# Reading a nanobody interface, swap by swap

A methionine on a strand of the target, a WYL domain-containing protein, lies beneath the CDR2 loop of the starting nanobody. Nearby, CDR3 reaches across tyrosines and leucines toward a helix.

Target: MNVYEALAEMRRLSEEDRSFSFSFMSYNPTKGTSDGIVYVRRGVLRHRETKEHNKNADLIEGYTDLETGEPRRFYQPLLMTFNGQKLILV

Starting nanobody: EVQLVESGGGLVQAGGSLRLFCAASGFSISGEIMSWLRQAPGKRREWVALIFPDGSANYADSVKDRFTISRDNAKNTVSLQMNSLKPEDTAIYFCARVNVRARGPPPKLLDYWGQGTQVTVSS

The predicted pose of the binder on its target:
Amino acid sequence: MNVYEALAEMRRLSEEDRSFSFSFMSYNPTKGTSDGIVYVRRGVLRHRETKEHNKNADLIEGYTDLETGEPRRFYQPLLMTFNGQKLILV
Amino acid sequence: EVQLVESGGGLVQAGGSLRLFCAASGFSISGEIMSWLRQAPGKRREWVALIFPDGSANYADSVKDRFTISRDNAKNTVSLQMNSLKPEDTAIYFCARVNVRARGPPPKLLDYWGQGTQVTVSS
């Protein structure tokens, strides 16, 4: 499964109110740092915001961590696993 | 013009080591996430390693503890030290820039690639 296929499945499940597990590498673009891999046991994607002044909106996914209730974001190229499957970066 | 040029590939016996280099031109690697990928004959391209601007790195499980990615921002290069090489590591290795700024579905996750350097590991 490549990253694009995983993102499409995550979106489909989220539209059905079905959660999934995934992991990604964190990234702070202002500092150029990563705090390592973030593991999400139960998550759903939020609706992608369309913002004319956010040039990176298509690469950023918003999700809700259902175990903490906290809204978070990740960068699509940094997605690592989906439902236990390692992803192919293309 | 943006270019990434890989070098350092070759033929090596199993258990051996190689160091690959990626020279970037047309942009500064400072501030960029850089990566190595590989493609074995008849297989899909897979990621090998990523390195963040601060020098922190992540690796595919198949190469963890054997490969080390590093960056030299002053020389505008990324390198991959490959130790304890196995025949399964035989592939064309590509350097790429990870795109955190792309737009449009599907977004282009890697926006520049090199032409690759061949690594062949004999048993």
């Amino acid at each position: 499964m490549n990253v694009y296929e995983a993102l499409a499945e995550m979106r489909r499940l989220s539209e059905e109110d079905r959660s999934f597990s995934f992991s990604f590498m964190s990234y702070n673009p202002t500092k150029g740092t990563s705090d390592g891999i973030v593991y999400v046991r139960r998550g759903v994607l939020r609706h992608r915001e369309t913002k004319e002044h956010n040039k990176n909106a298509d690469l950023i996914e918003g999700y809700t961590d259902l175990e903490t209730g906290e809204p978070r974001r990740f960068y699509q190229p940094l997605l690592m696993t989906f439902n236990g499957q390692k992803l192919i970066l293309v | 013009e943006v270019q990434l040029v890989e070098s350092g590939g070759g033929l090596v016996q199993a258990g051996g080591s190689l160091r690959l280099f990626c020279a970037a031109s047309g942009f500064s690697i400072s501030g960029e996430i850089m990566s190595w990928l590989r493609q074995a004959p008849g297989k899909r391209r897979e990621w090998v390693a990523l390195i963040f601007p601060d020098g922190s790195a992540n690796y595919a499980d198949s190469v963890k503890d054997r490969f080390t990615i590093s960056r030299d921002n002053a020389k505008n290069t990324v390198s991959l030290q490959m130790n304890s090489l196995k025949p399964e590591d035989t592939a064309i290795y590509f350097c790429a820039r990870v795109n955190v700024r792309a737009r449009g579905p599907p977004p282009k996750l890697l926006d520049y690639w090199g032409q690759g350097t061949q690594v062949t590991v004999s048993s």

All structures and outcomes here are computed predictions, not measurements. Numbering runs sequentially along each chain, not by an antibody scheme. Each variant is made from and compared with the reference, the best design so far, and its swaps carry forward only where stated.

## L50→E/N99→H

Binder L50 in CDR2 rests on that methionine, target M25, while N99 in CDR3 grazes target L59 and P77. How does L50→E/N99→H compare with the reference in predicted affinity?

Prediction: It falls far short. No reliable pose emerges, so the new contacts are unknown. Burying a charge beside methionine may be costly, but either swap could be responsible.

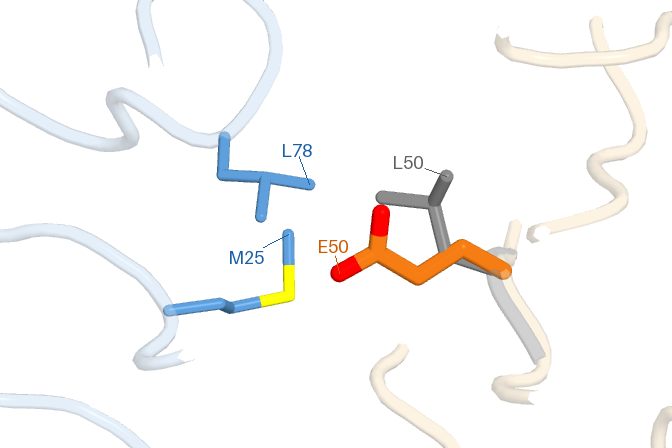
L50→E is laid onto the starting pose near target M25 and L78, with the old side chain gray, the new one orange and target residues blue. Only one of the repeated predictions is pictured each time, with dashes for its possible hydrogen bonds; the text counts only contacts that most of the models share.

## R101→K

Binder R101 in CDR3 lies against target N56. How would R101→K change engagement with the target?

Prediction: It strengthens modelled engagement, and K101 joins the reference. Lysine makes no consistent target contact here, so the contacts do not explain the gain. The swap keeps the positive charge on a smaller end group.

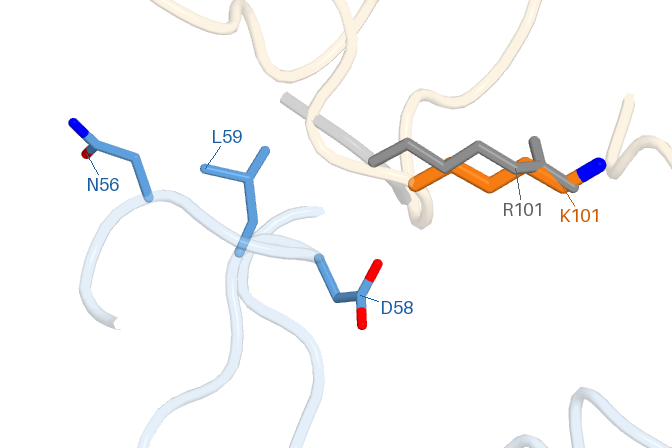
R101→K is shown with target N56, D58 and L59.

## P107→G

Binder P107 in CDR3 leans on target L59. Is P107→G likely to strengthen binding?

Prediction: No, it probably weakens it. Glycine makes a backbone hydrogen bond to target Y4 but gives up the L59 contact. Removing the proline ring may cost both nonpolar packing and loop rigidity.

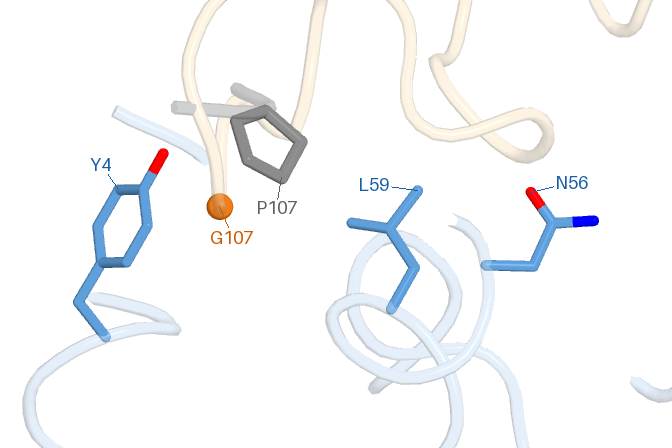
P107→G is shown with target Y4, N56 and L59.

## N99→V

Binder N99 only brushes target L59 and P77. What does N99→V do to predicted affinity?

Prediction: It leaves it about the same. Valine settles against L59, a reasonable nonpolar pairing, but the added contact apparently contributes little.

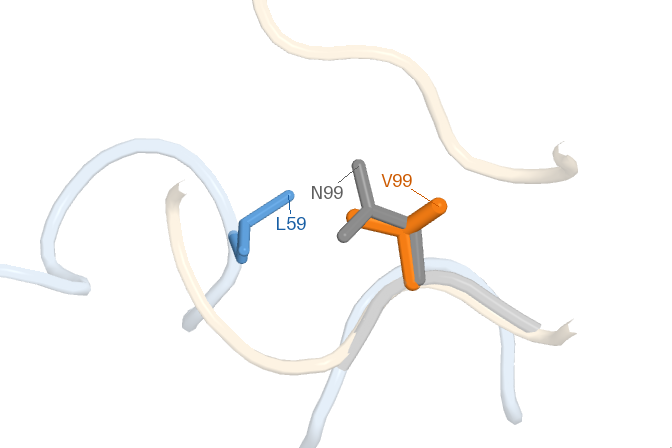
N99→V is shown beside target L59.

## F52→S

Binder F52 in CDR2 covers target M25, Y27 and S34. How does the F52→S variant compare with the reference?

Prediction: Its computed affinity falls short. Serine only skims target M25, G32, T33 and S34. A small polar side chain probably cannot replace the broad surface that the ring offers to methionine and tyrosine.

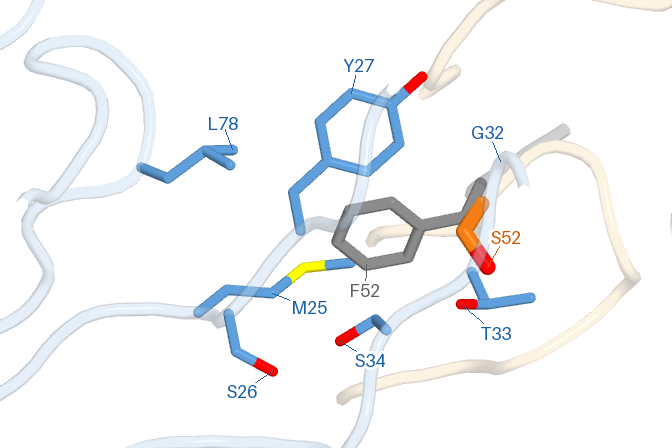
F52→S is shown with target M25, Y27, S34 and their neighbours.

## I33→Y/V98→T

Binder I33 in CDR1 meets target Y27 and L78, and V98 in CDR3 meets target P77. How would I33→Y/V98→T change engagement?

Prediction: It greatly weakens modelled engagement, and no dependable pose is found. Tyrosine may crowd the space that isoleucine fills, or threonine may bring an unpaired hydroxyl into a nonpolar contact. Their effects cannot be separated.

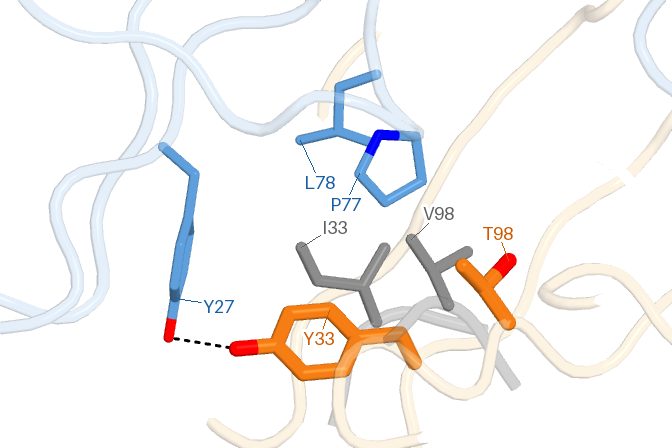
I33→Y/V98→T is shown with target Y27, P77 and L78.

## P53→Y

Binder P53 in CDR2 sits against G32 in a target loop. Is P53→Y likely to strengthen binding?

Prediction: No, binding is expected to be much weaker. Tyrosine touches target Y27 and G32 and hydrogen-bonds to the G32 backbone, while binder L110 reaches target V90. However, binder L50 leaves M25, and binder D54 loses its backbone hydrogen bond with G32. Replacing proline with a large ring may unseat CDR2.

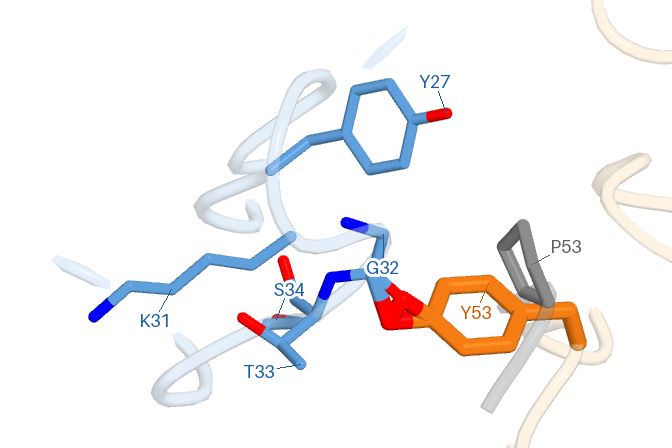
P53→Y is shown with target Y27 and K31 through S34.

## F52→I/A102→F

Binder F52 spans target M25, Y27 and S34, and A102 in CDR3 rests on target L59. What does F52→I/A102→F do to predicted affinity?

Prediction: It reduces it. Isoleucine keeps the old partners and adds target T33, while F102 scarcely reaches L59. Losing the flat ring at 52, fitting a bulky one at 102, or both could explain the drop.

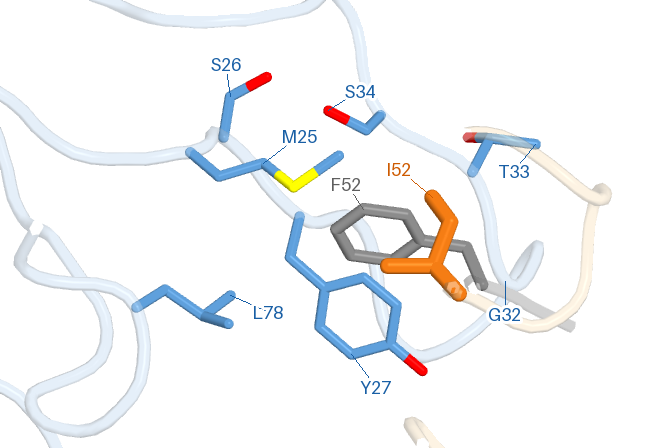
F52→I is shown with target M25, Y27, T33, S34 and their neighbours.

## L50→I/P107→V

Binder L50 contacts target M25, and binder P107 contacts target L59. How does L50→I/P107→V compare with the reference?

Prediction: It matches the reference closely in computed affinity. Both new residues keep those partners, while binder F52 gains target L78 and binder L109 gains target L89. Nonpolar side chains of similar size seem tolerated here, at least together.

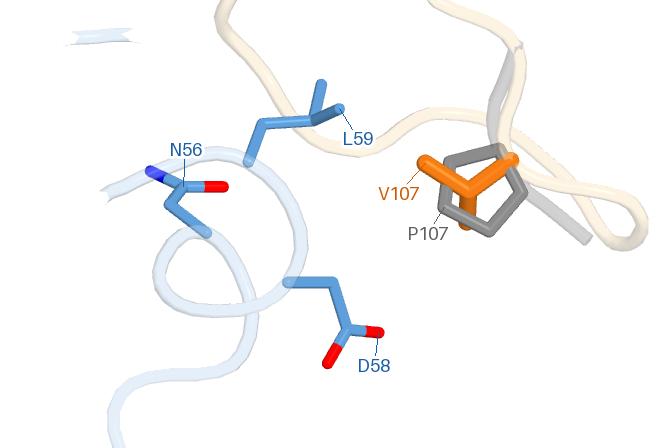
P107→V is shown with target N56, D58 and L59.

## D54→S

Binder D54 in CDR2 touches target G32 and T33, and its backbone hydrogen-bonds to that of G32. How would D54→S change engagement?

Prediction: Modelled engagement is essentially unchanged. Serine keeps the backbone bond and T33 contact and adds a hydrogen bond to the G32 backbone. This suggests that the negative charge is dispensable.

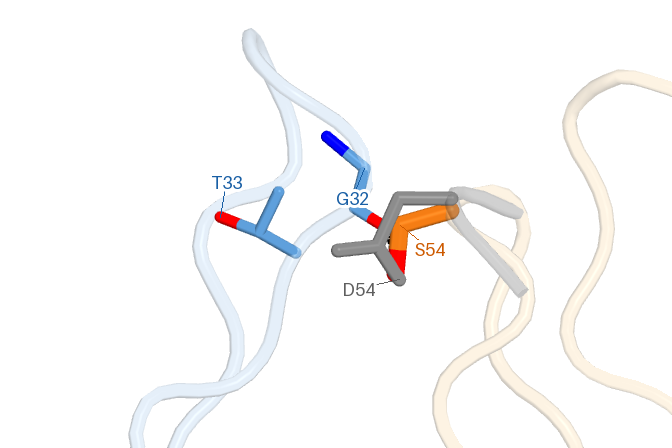
D54→S is shown with target G32 and T33.

## N58→Y

Binder N58 in CDR2 lies on target M25. Is N58→Y likely to strengthen binding?

Prediction: No, it is probably neutral. Tyrosine extends across target M25, S34 and G36 and hydrogen-bonds to the G36 backbone. Binder L50 loses its M25 contact, so the gains and loss may cancel.

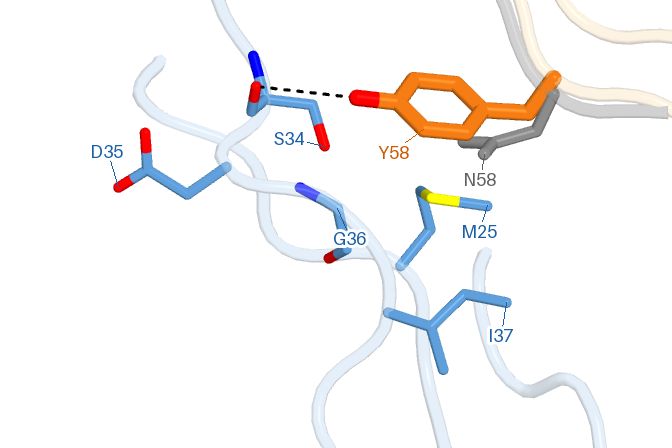
N58→Y is shown with target M25 and S34 through I37.

## L109→F

Binder L109 in CDR3 nestles between target V3 and Y4 in a helix and Q76 and P77 in a loop, with a backbone hydrogen bond to Y4. What does L109→F do to predicted affinity?

Prediction: It changes it very little. Phenylalanine keeps these interactions and reaches target L7 and L59, but binder V98 leaves P77. There appears to be room for a ring, though filling it brings no net gain here.

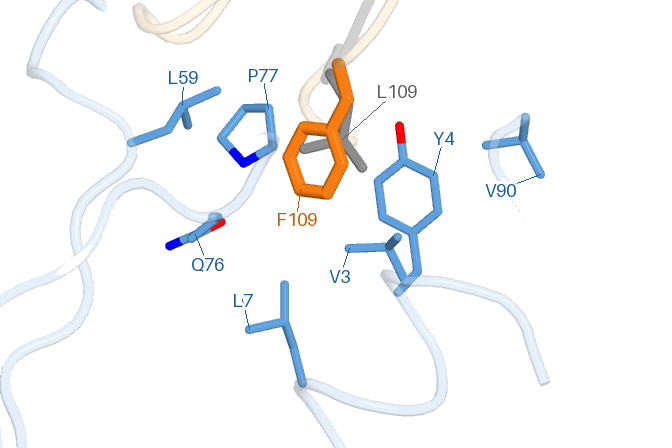
L109→F is shown with target V3, Y4, L7, L59, Q76, P77 and V90.

## N99→F

Binder N99 makes only glancing contact with target L59 and P77. How does the N99→F variant compare with the reference?

Prediction: It falls short in computed affinity. The ring likewise only grazes L59 and P77. Elsewhere, binder F52 meets target L78, binder K101 meets target D58, and binder V100 forms a backbone hydrogen bond with L59. These gains leave the decline unexplained.

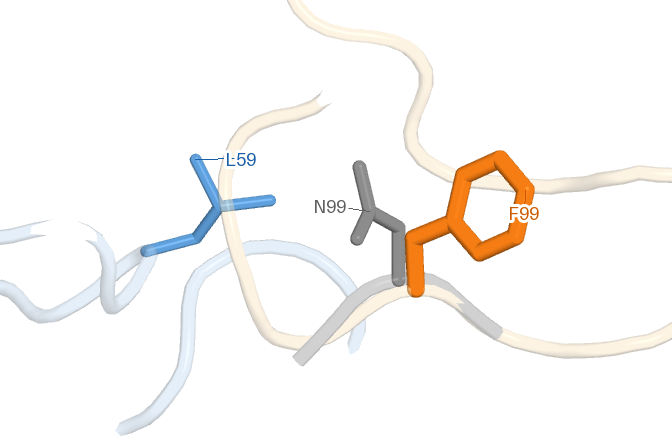
N99→F is shown beside target L59.

## L50→Y/D54→G

Binder L50 rests on target M25, while binder D54 touches target G32 and T33 and shares a backbone hydrogen bond with G32. How would L50→Y/D54→G change engagement?

Prediction: It strengthens modelled engagement, and both swaps join K101 in the reference. Y50 covers target M25 and L78 and hydrogen-bonds to the target P77 backbone. G54 retains only the backbone bond. Tyrosine may fill the nonpolar patch better, and glycine may ease the turn, but neither is tested alone.

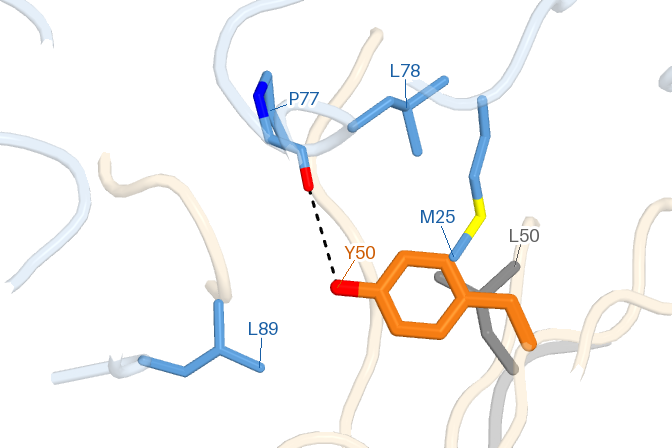
L50→Y is shown with target M25, P77, L78 and L89.

## F52→L

Binder F52 still covers target M25, Y27 and S34. Is F52→L likely to strengthen binding?

Prediction: No, it probably weakens it. Leucine keeps the same partners, but framework contacts shift. Binder W47 loses M25, binder R44 loses target I88, binder L37 trades target L89 for V90, and binder D61 gains a salt bridge with target K86. The flat ring may help seat the whole nanobody.

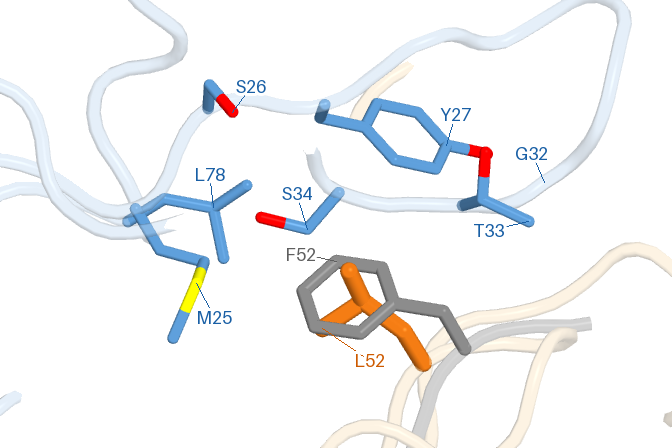
F52→L is shown with target M25, Y27, S34 and their neighbours.

## S56→R

Binder S56 in CDR2 hydrogen-bonds to the backbone of target S34. What does S56→R do to predicted affinity?

Prediction: It reduces it sharply. Arginine lies against S34 without the hydrogen bond, and binder W47 leaves target M25. Binder R45, F52 and D61 gain contacts with target V90, L78 and K86, respectively. The long, charged side chain probably cannot reproduce serine's close fit to the backbone.

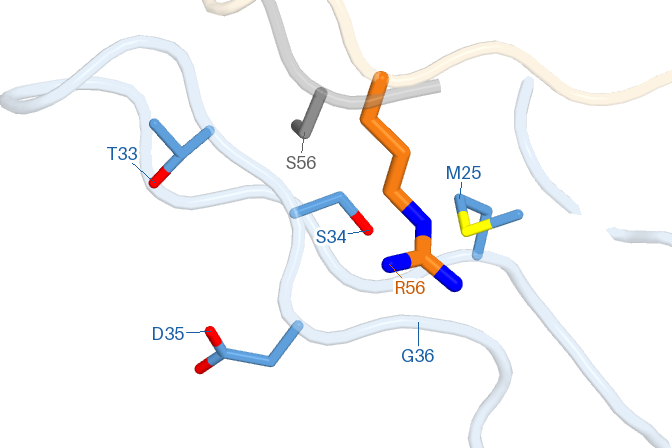
S56→R is shown with target M25 and T33 through G36.

## L109→Y

Binder L109 sits among target V3, Y4, Q76 and P77. How does the L109→Y variant compare with the reference?

Prediction: It outperforms the reference in computed affinity and is kept. Tyrosine retains those partners, adds target L7, L59 and V90, and hydrogen-bonds to Q76. Binder P107 and L110 gain backbone hydrogen bonds to Y4 and V90, respectively, although binder Y50 loses its bond to P77 and binder V100 leaves target L78. Since phenylalanine is neutral at 109, the hydroxyl plausibly makes the difference, though that comparison uses an earlier reference.

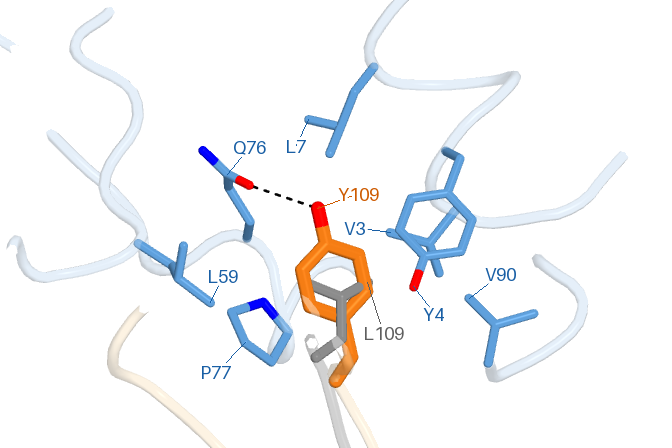
L109→Y is shown with target V3, Y4, L7, L59, Q76, P77 and V90.

## What this target wants from a binder

The best design overall carries L50→Y/D54→G/R101→K/L109→Y. It is predicted to bind far better than the start, with a confidently modelled interface.

Final nanobody: EVQLVESGGGLVQAGGSLRLFCAASGFSISGEIMSWLRQAPGKRREWVAYIFPGGSANYADSVKDRFTISRDNAKNTVSLQMNSLKPEDTAIYFCARVNVKARGPPPKYLDYWGQGTQVTVSS

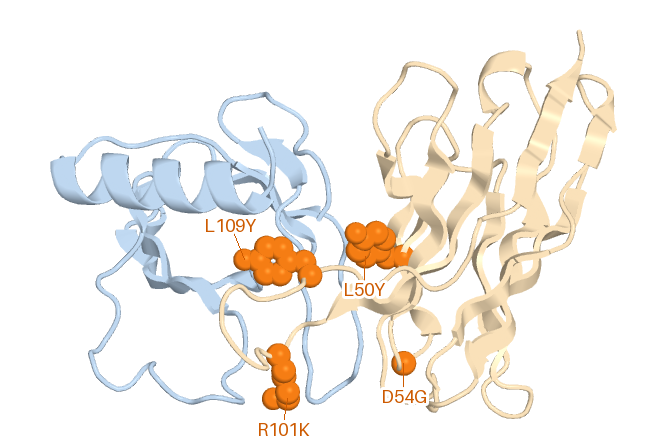
The final complex shows the target in pale blue, the binder in pale orange and side chains that differ from the start as orange spheres.

Over target M25, Y27 and L78, the predictions favor aromatic and nonpolar side chains: binder F52 and Y50, supported by I33 and framework W47. The evidence for Y50 is shared with G54. Along the target loop from G32 to S34, they favor compact binder residues, with proline at 53, a preserved backbone hydrogen bond at 54 and serine at 56.

In CDR3, they favor tyrosine at 109, where it can pack against the target helix and hydrogen-bond to target Q76. A modest nonpolar side chain at 107 suits target L59. Lysine is preferred to arginine at 101 and forms a salt bridge with target D58 in the final model.

The predictions argue against removing the binder's ring at 52, placing glycine at 107, or introducing large side chains at 53, 56 or 99. L50→E/N99→H and I33→Y/V98→T are strongly disfavored as pairs. Extra contacts alone are a poor guide, so weigh each one against the packing and backbone hydrogen bonds it displaces.